Designing a minibinder against the flagellar protein FliJ

A phenylalanine sits amid aliphatic and charged side chains on the N-terminal helix of FliJ, a flagellar protein from a Rhodospirillaceae bacterium. This helix was the main site for a 69-residue helical minibinder. All structures and binding effects described here came from computation rather than experiment.

Target sequence: MDKDLHAVIRLHKFIVDEKRRELGGLLGEVRELEQKAENLEVEIVNEQQVAQASPEEAGFIYGPYAAAAISRRHEFQETTAEVEEKIAIAQEEMRSEYKDLKVFEIAQETRDETDELESAREDQAVLDELGQESYRRRKKSKK

Starting binder: SSEVLAKKAKPIKKLIKKLKEEGVPKEEVKFVIKIFDKAKNSPSDDDRKEKGYDLIIEYATELLAEAAQ

Co-folded model of the target and the binder:
Amino acid sequence: MDKDLHAVIRLHKFIVDEKRRELGGLLGEVRELEQKAENLEVEIVNEQQVAQASPEEAGFIYGPYAAAAISRRHEFQETTAEVEEKIAIAQEEMRSEYKDLKVFEIAQETRDETDELESAREDQAVLDELGQESYRRRKKSKK
Amino acid sequence: SSEVLAKKAKPIKKLIKKLKEEGVPKEEVKFVIKIFDKAKNSPSDDDRKEKGYDLIIEYATELLAEAAQ
């Protein structure tokens, strides 16, 4: 009859927290990939400068390097896009879990307010009865 | 630790069986099973997984107590 929701609220809070942790990990993966992509861009600039400084030696070496660098850049871009898609999914799942949590929390708050009102009515009934008993005692003692 | 998790998984499985036997609505039993599967497959460390198992046990136990009323 008095179905309290504290256990299911604690469980849903844990679920939301697990989703928050998952999202944080994915965001860390994107940051790591972005750092690697930036390091590659710096590397490309440096290798281009070396190649320009030694054009005879660089002519047959730089072409294969550039092709590999372009391939590495595309791999970072693809992996980042995959992780960003996982982030979008995790964000939506976390929003959904948070909505479920709020529904239970509001339901529990409503029950707490109702219980307080019932307790206040019961307390007033006890005070009213004590007042009636005092009145009956006074009448009896005057007789 | 993996040994503590295995020890706590047994009461969860037992609780799920009892929920079915007491006629708890299928949606509620499916929820407990789903969360247990998520906790088992979570990438979280063992301390976090243990916390999750404890919360599942607490909820399932209360669900059983309600079904007995």
């Amino acid at each position: 009859m008095d179905k309290d929701l504290h256990a299911v609220i604690r469980l849903h809070k844990f679920i939301v927290d697990e989703k928050r942790r998952e999202l944080g990990g994915l965001l860390g993966e994107v940051r790591e990939l972005e750092q690697k992509a930036e390091n590659l861009e710096v590397e490309i600039v440096n290798e281009q400068q070396v190649a320009q400084a030694s054009p005879e030696e660089a002519g047959f070496i730089y072409g294969p390097y550039a092709a590999a660098a372009i391939s590495r850049r595309h791999e970072f871009q693809e992996t980042t896009a995959e992780v960003e898609e996982k982030i979008a999914i995790a964000q939506e799942e976390m929003r959904s879990e948070y909505k479920d949590l709020k529904v239970f929390e509001i339901a529990q708050e409503t029950r707490d307010e109702t219980d307080e009102l019932e307790s206040a009515r019961e307390d007033q009934a006890v005070l009213d009865e004590l007042g009636q008993e005092s009145y009956r005692r006074r009448k009896k003692s005057k007789k | 630790s993996s040994e503590v998790l295995a020890k706590k998984a047994k009461p969860i499985k037992k609780l799920i069986k009892k929920l079915k036997e007491e006629g708890v609505p299928k949606e509620e039993v499916k929820f407990v099973i789903k969360i247990f599967d998520k906790a088992k497959n979570s990438p979280s460390d063992d301390d976090r997984k243990e916390k999750g198992y404890d919360l599942i046990i607490e909820y399932a136990t209360e669900l059983l107590a309600e079904a007995a009323q």

In the starting model, binder helix 2 laid Phe31 and Ile35 against the target's Leu11, His12 and Ile15. Helix 3 ran from the target's Arg21, past Phe14, to Lys3, while two binder loop serines hydrogen-bonded to target Glu18. Each step made two mutations in the baseline, the best binder up to that point.

Step 1. K14D and F31Y together scored above the starting design and became the baseline. Binder Phe31 had packed against target Leu11 and His12. Tyr31 instead touched Val8, His12 and Phe104 and hydrogen-bonded to His12, suggesting that a ring with a polar tip suited this spot. Position 14, on binder helix 1, had no consistent target contact before or after, so the tyrosine was the likelier contributor, though it was not tested alone.

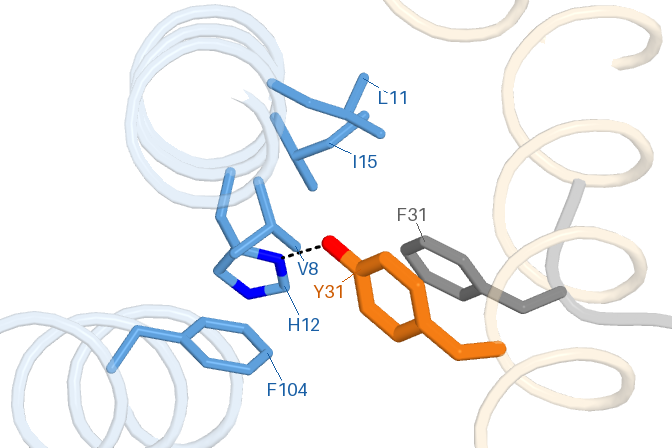
F31Y, with the old side chain in gray, the new one in orange, and target Val8, Leu11, His12, Ile15 and Phe104 in blue. Only one of the repeated predictions is pictured each time, with dashes for its possible hydrogen bonds; the text follows the consensus of the predictions, so the two can differ.

Step 2. I56T with E62K scored far below the baseline. On binder helix 3, Ile56 had packed against target Leu11, and Glu62 had lain near the like-charged target Asp4. Lysine might have relieved that repulsion, while threonine offered less hydrophobic surface, but the variant could not be placed reliably on the target and the cause stayed unclear.

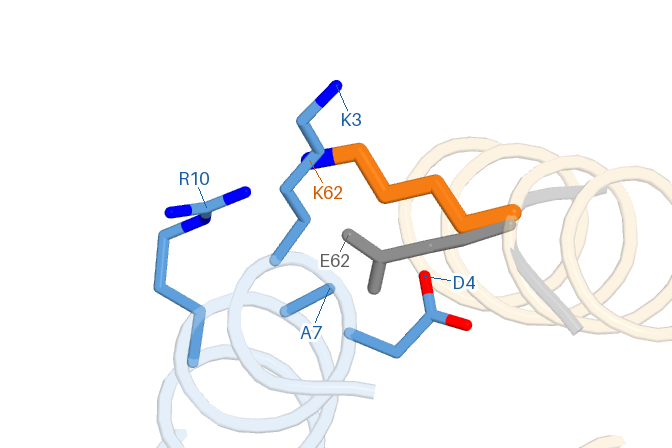
E62K beside target Lys3, Asp4, Ala7 and Arg10.

Step 3. I35A and N41K scored above the baseline, and both were carried forward. Binder Ile35 had rested on target Leu11 and Ile15, which alanine only grazed. Meanwhile, binder Tyr31 gained contact with Leu11, and Ser42 recovered a hydrogen bond to target Glu18 lost in step 1. The smaller side chain may have let helix 2 settle better. Position 41 stayed clear of the target, although an indirect effect remained possible.

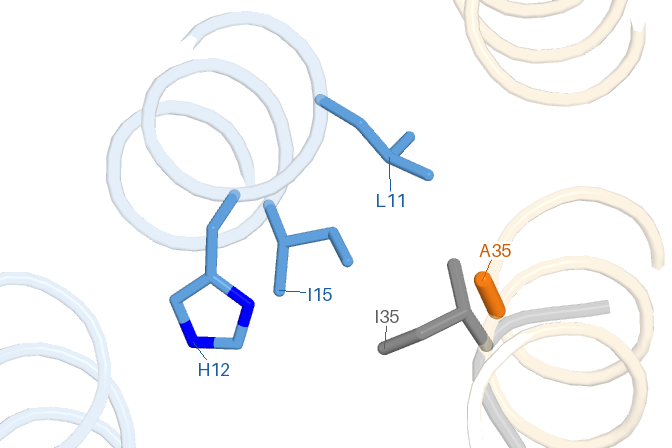
I35A facing target Leu11, His12 and Ile15.

Step 4. E28W plus E66D scored about level with the baseline, which was retained. Binder Glu28 had formed a salt bridge with target Lys3, and Glu66 had packed against the same lysine. Neither replacement held a lasting contact, so these interactions at the edge of the site appeared dispensable.

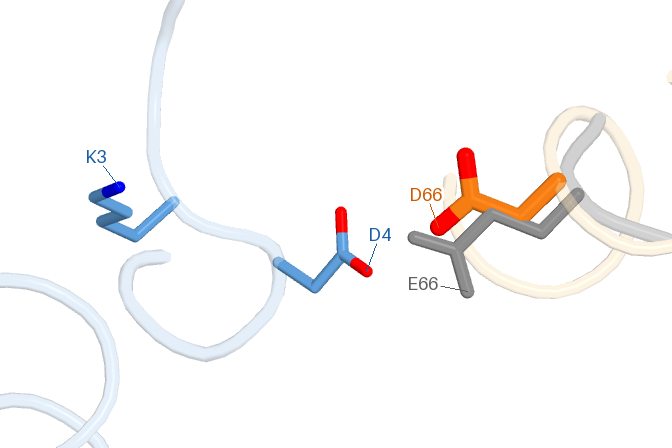
E66D near target Lys3 and Asp4.

Step 5. A35I paired with E58D scored far below the baseline. Isoleucine again packed against target Leu11 and Ile15, but binder Tyr31 lost its contacts with Leu11 and Phe104. On helix 3, Asp58, one methylene shorter than glutamate, gave up the salt bridge to target Arg10. Crowding, the lost ion pair, or both could have been responsible.

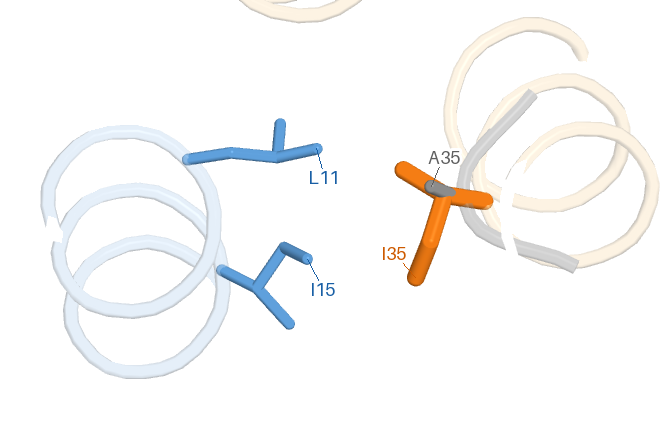
A35I facing target Leu11 and Ile15.

Step 6. With A35G and R48T, the binder scored far below the baseline. Its Arg48 had packed against target Phe14 and Arg21 and formed salt bridges with Asp17 and Glu18, despite the positive charge of Arg21 nearby. Short, neutral threonine lost both bridges and only brushed the surface. Gly35 kept just a faint contact with target Ile15 and may also have loosened helix 2.

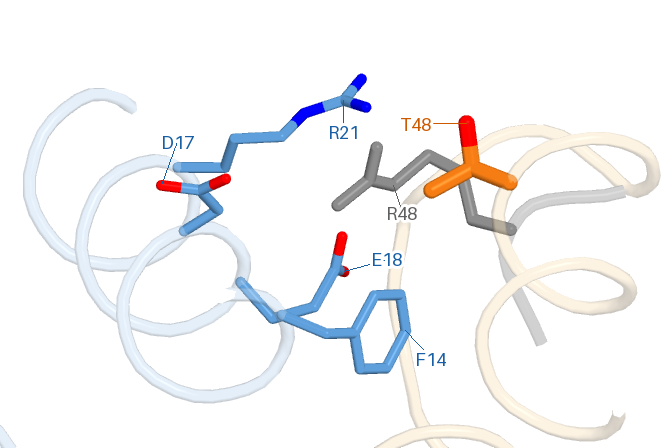
R48T among target Phe14, Asp17, Glu18 and Arg21.

Step 7. K51E and E62Q scored on a par with the baseline and were not adopted. Binder Glu51 packed against target Phe14 as lysine had, suggesting that the aliphatic stem mattered more than the charge. Gln62 traded a like-charge approach to target Asp4 for a hydrogen bond to its backbone. Any benefit may have been offset, since binder Arg48 lost its bridge to Asp17 and Glu66 left Lys3.

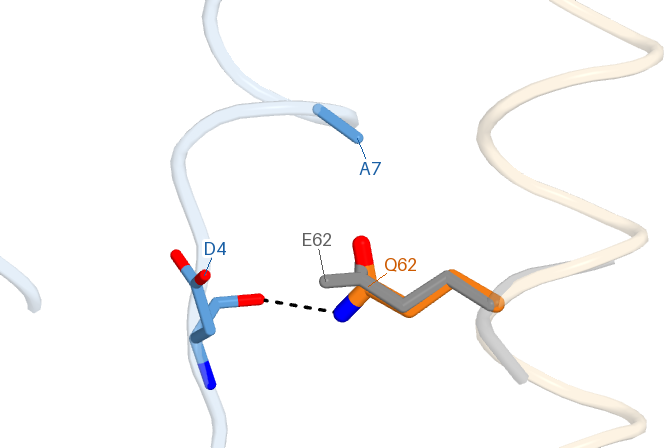
E62Q beside target Asp4 and Ala7.

Step 8. The combination of R48P and E66Y scored far below the baseline. Binder Tyr66 packed against target Met1 and Lys3 and hydrogen-bonded to the Met1 backbone. Pro48, however, made only glancing contact with target Phe14 and Glu18, and both salt bridges disappeared. As in step 6, losing the arginine was a plausible cause, and proline may also have disturbed helix 3.

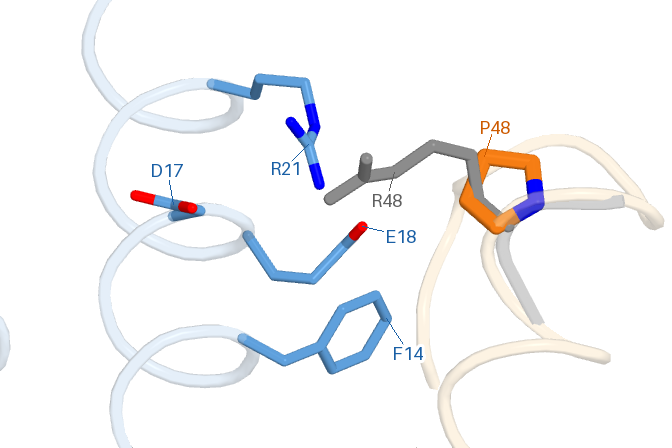
R48P among target Phe14, Asp17, Glu18 and Arg21.

Step 9. S42K with R48F scored far below the baseline. No dependable binding arrangement emerged, so the new contacts were unknown. Both original binder residues had engaged target Glu18, Ser42 by a hydrogen bond and Arg48 by a salt bridge. Phenylalanine could not pair with a carboxylate, and a lysine in the loop apparently offered no rescue.

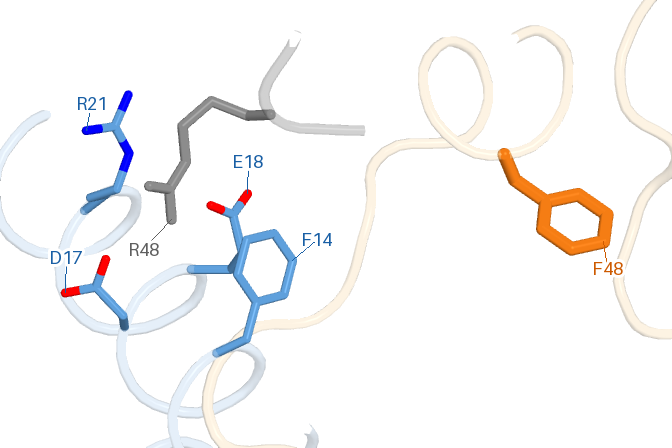
R48F laid onto the earlier design's pose, with target Phe14, Asp17, Glu18 and Arg21.

Step 10. E28P and Y31F scored below the baseline. Binder Phe31 still packed against target Val8, Leu11 and His12 and added Ile15, but lost Phe104 and the hydrogen bond to His12. Binder Lys34 replaced Lys38 in a salt bridge to target Glu97, and Lys51 left Phe14. Pro28 dropped the Lys3 bridge, which step 4 had suggested was expendable, so the missing hydroxyl or the proline's backbone constraint seemed likelier causes.

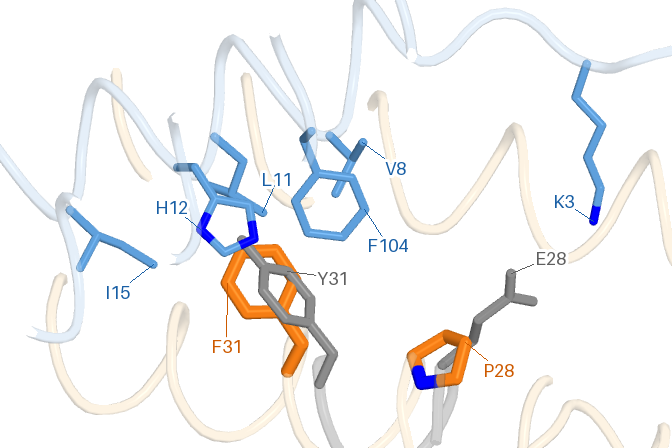
Y31F and E28P with target Lys3, Val8, Leu11, His12, Ile15 and Phe104.

Step 11. The S44N and L55I variant scored far below the baseline. Asn44, in the binder loop, lost the serine's hydrogen bond to target Glu18. Ile55 kept the leucine's contacts with target Leu11 and Phe14 and added Arg10, yet binder Tyr31 shifted from Val8 and Phe104 toward Ile15. Beta-branching may have altered how the helices met, though its effect could not be separated from that of the lost hydrogen bond.

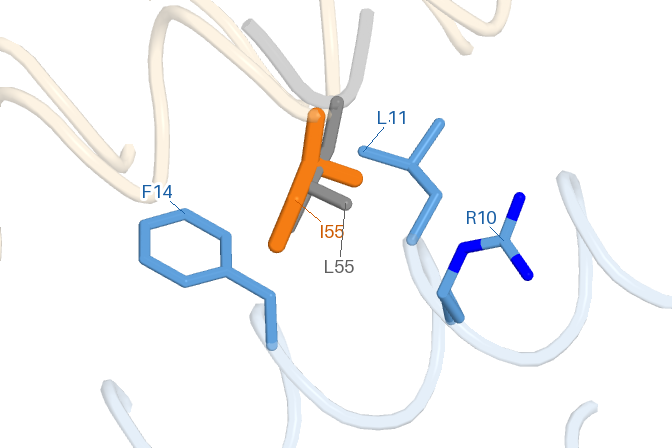
L55I against target Arg10, Leu11 and Phe14.

Step 12. S42D together with L55M scored far below the baseline. The predicted complex was too uncertain to read contacts from. Aspartate put a negative charge where binder Ser42 had bonded to target Glu18, so repulsion was plausible. Methionine may also have fitted target Leu11 and Phe14 less snugly than binder Leu55.

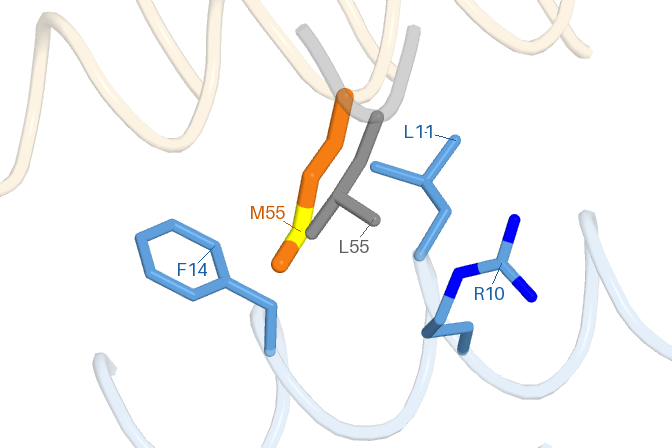
L55M with target Arg10, Leu11 and Phe14.

Step 13. I56M and Y59L scored much the same as the baseline, which stayed in place. Binder Met56 packed against target Leu11 as isoleucine had. Leu59 kept the tyrosine's contacts with target Ala7 and Val8 but no longer reached Leu11. This part of helix 3 seemed to accept more than one hydrophobic shape.

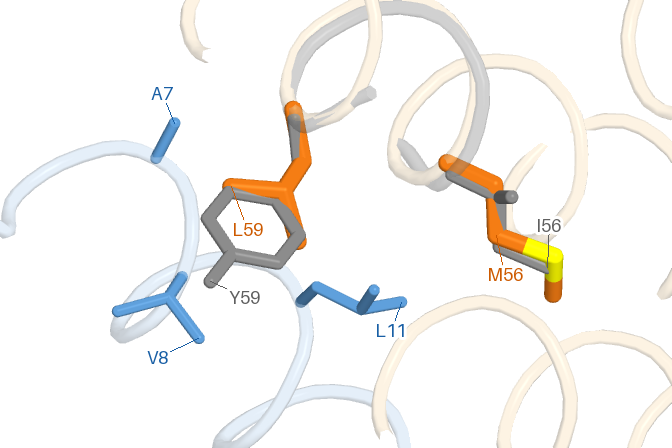
Y59L and I56M against target Ala7, Val8 and Leu11.

Step 14. L63E combined with E66Y scored far below the baseline. Binder Leu63 had only skimmed target Lys3, and Glu66 had packed against it, yet the variant had no well-defined position on the target. Such marginal contacts did not explain the result. A charge at position 63 might have disrupted the binder's own packing, but Tyr66 could not be cleared, having also featured in step 8.

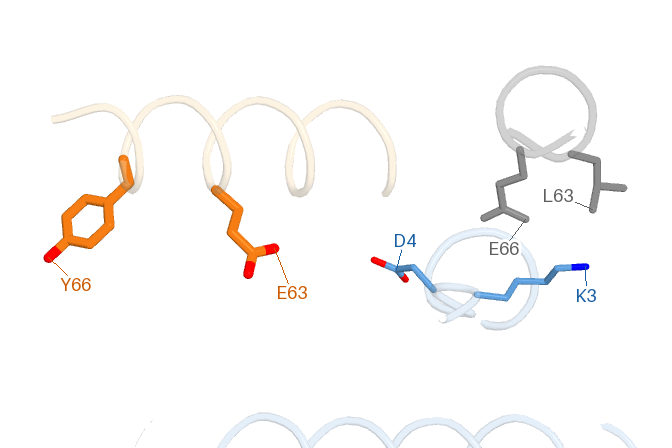
E66Y and L63E laid onto the earlier design's pose, near target Lys3 and Asp4.

Step 15. E28G and E58S scored far below the baseline. Two salt bridges vanished, from binder Glu28 to target Lys3 and from Glu58 to target Arg10, and Ser58 made only slight contact with Ala7 and Arg10. Read alongside steps 4 and 5, this pointed to the Arg10 bridge, although glycine could also have destabilized helix 2.

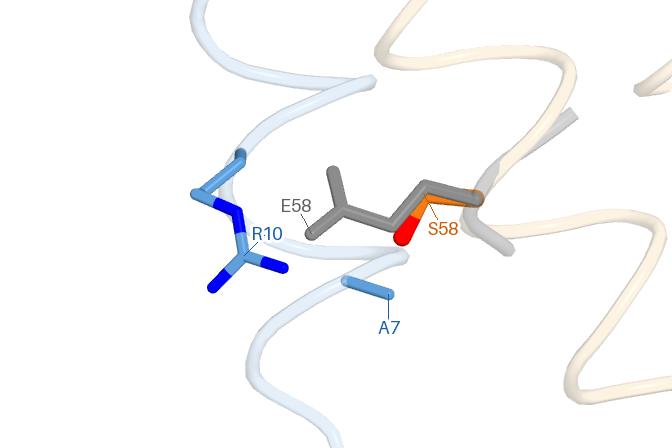
E58S near target Ala7 and Arg10.

Step 16. A35E with Y59L scored below the baseline. Binder Leu59 again touched only target Ala7 and Val8, a change tolerated alongside I56M in step 13. Glu35 pressed against target Leu11 and Ile15, while binder Tyr31 lost Phe104 and Ser42 lost its bond to Glu18. A larger, charged side chain on that hydrophobic patch was the more probable culprit.

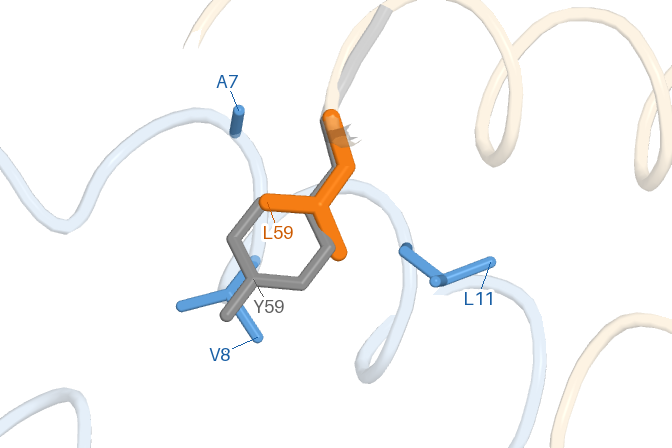
Y59L beside target Ala7, Val8 and Leu11.

Step 17. Y31F and Y59F scored below the baseline. Binder Phe59 preserved the contacts with target Ala7, Val8 and Leu11. Phe31 behaved as in step 10, gaining target Ile15 but losing Phe104 and the His12 hydrogen bond, and binder Arg48 also lost its bridge to Asp17. The repeated pattern strengthened the case for the Tyr31 hydroxyl.

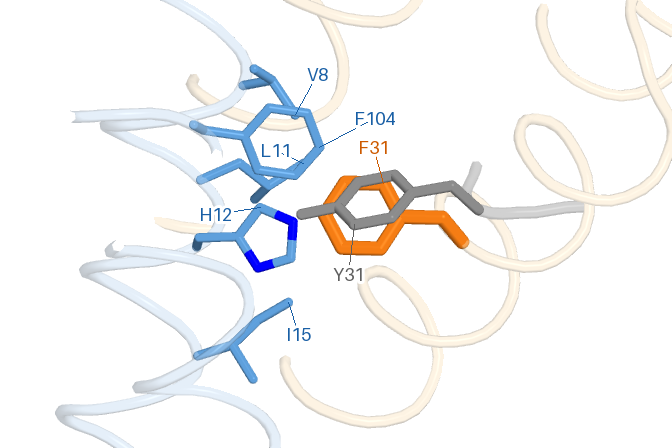
Y31F among target Val8, Leu11, His12, Ile15 and Phe104.

Step 18. E28K plus E66R scored about even with the baseline and was set aside. Binder Lys28 gave up the bridge to target Lys3 and hardly reached Asp4. Arg66 formed salt bridges with target Asp2 and Asp4 but also approached the like-charged Arg111. As in step 4, rearranging contacts at this end made little net difference.

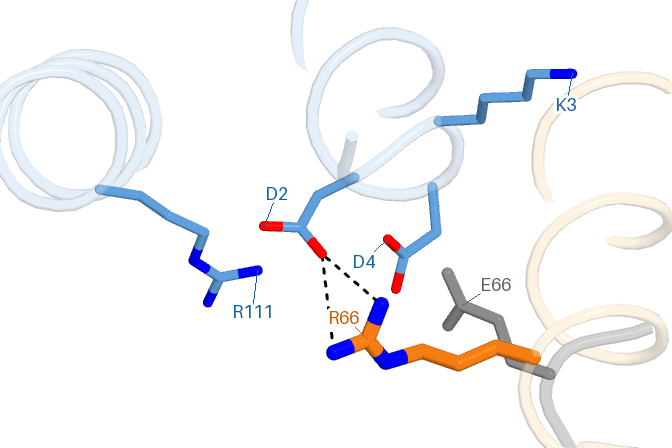
E66R with target Asp2, Lys3, Asp4 and Arg111.

The best design overall was the baseline from step 3, carrying K14D, F31Y, I35A and N41K. It scored far above the starting binder, and its interface was predicted with confidence.

Final binder: SSEVLAKKAKPIKDLIKKLKEEGVPKEEVKYVIKAFDKAKKSPSDDDRKEKGYDLIIEYATELLAEAAQ

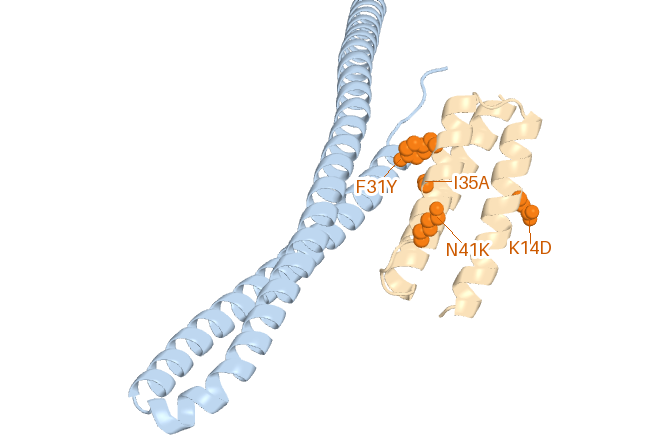
The final complex, with the target in pale blue, the binder in pale orange, and side chains that differ from the start as orange spheres.

Because mutations came in pairs, the preferences of single positions remained inferences. The predictions favored hydrophobic cover for the target's Ala7, Val8, Leu11 and Phe14, from leucine at binder position 55 and nonpolar side chains such as Ile56 and Tyr59, or Met56 and Leu59. They favored tyrosine at 31, hydrogen-bonding to target His12 and reaching Phe104, with a small alanine at 35. Around that core, they favored binder Arg48 for target Asp17 and Glu18, serines at 42 and 44 for Glu18, and a full-length glutamate at 58 for Arg10.

Binder positions 28, 51, 62 and 66 accepted some substitutions without predicted gain. The changes to avoid, on these predictions, were replacing Arg48, shortening Glu58, removing the Tyr31 hydroxyl, adding bulk or charge at 35, and disturbing Leu55 or the loop serines, with more tentative warnings against threonine at 56 and a charge at 63.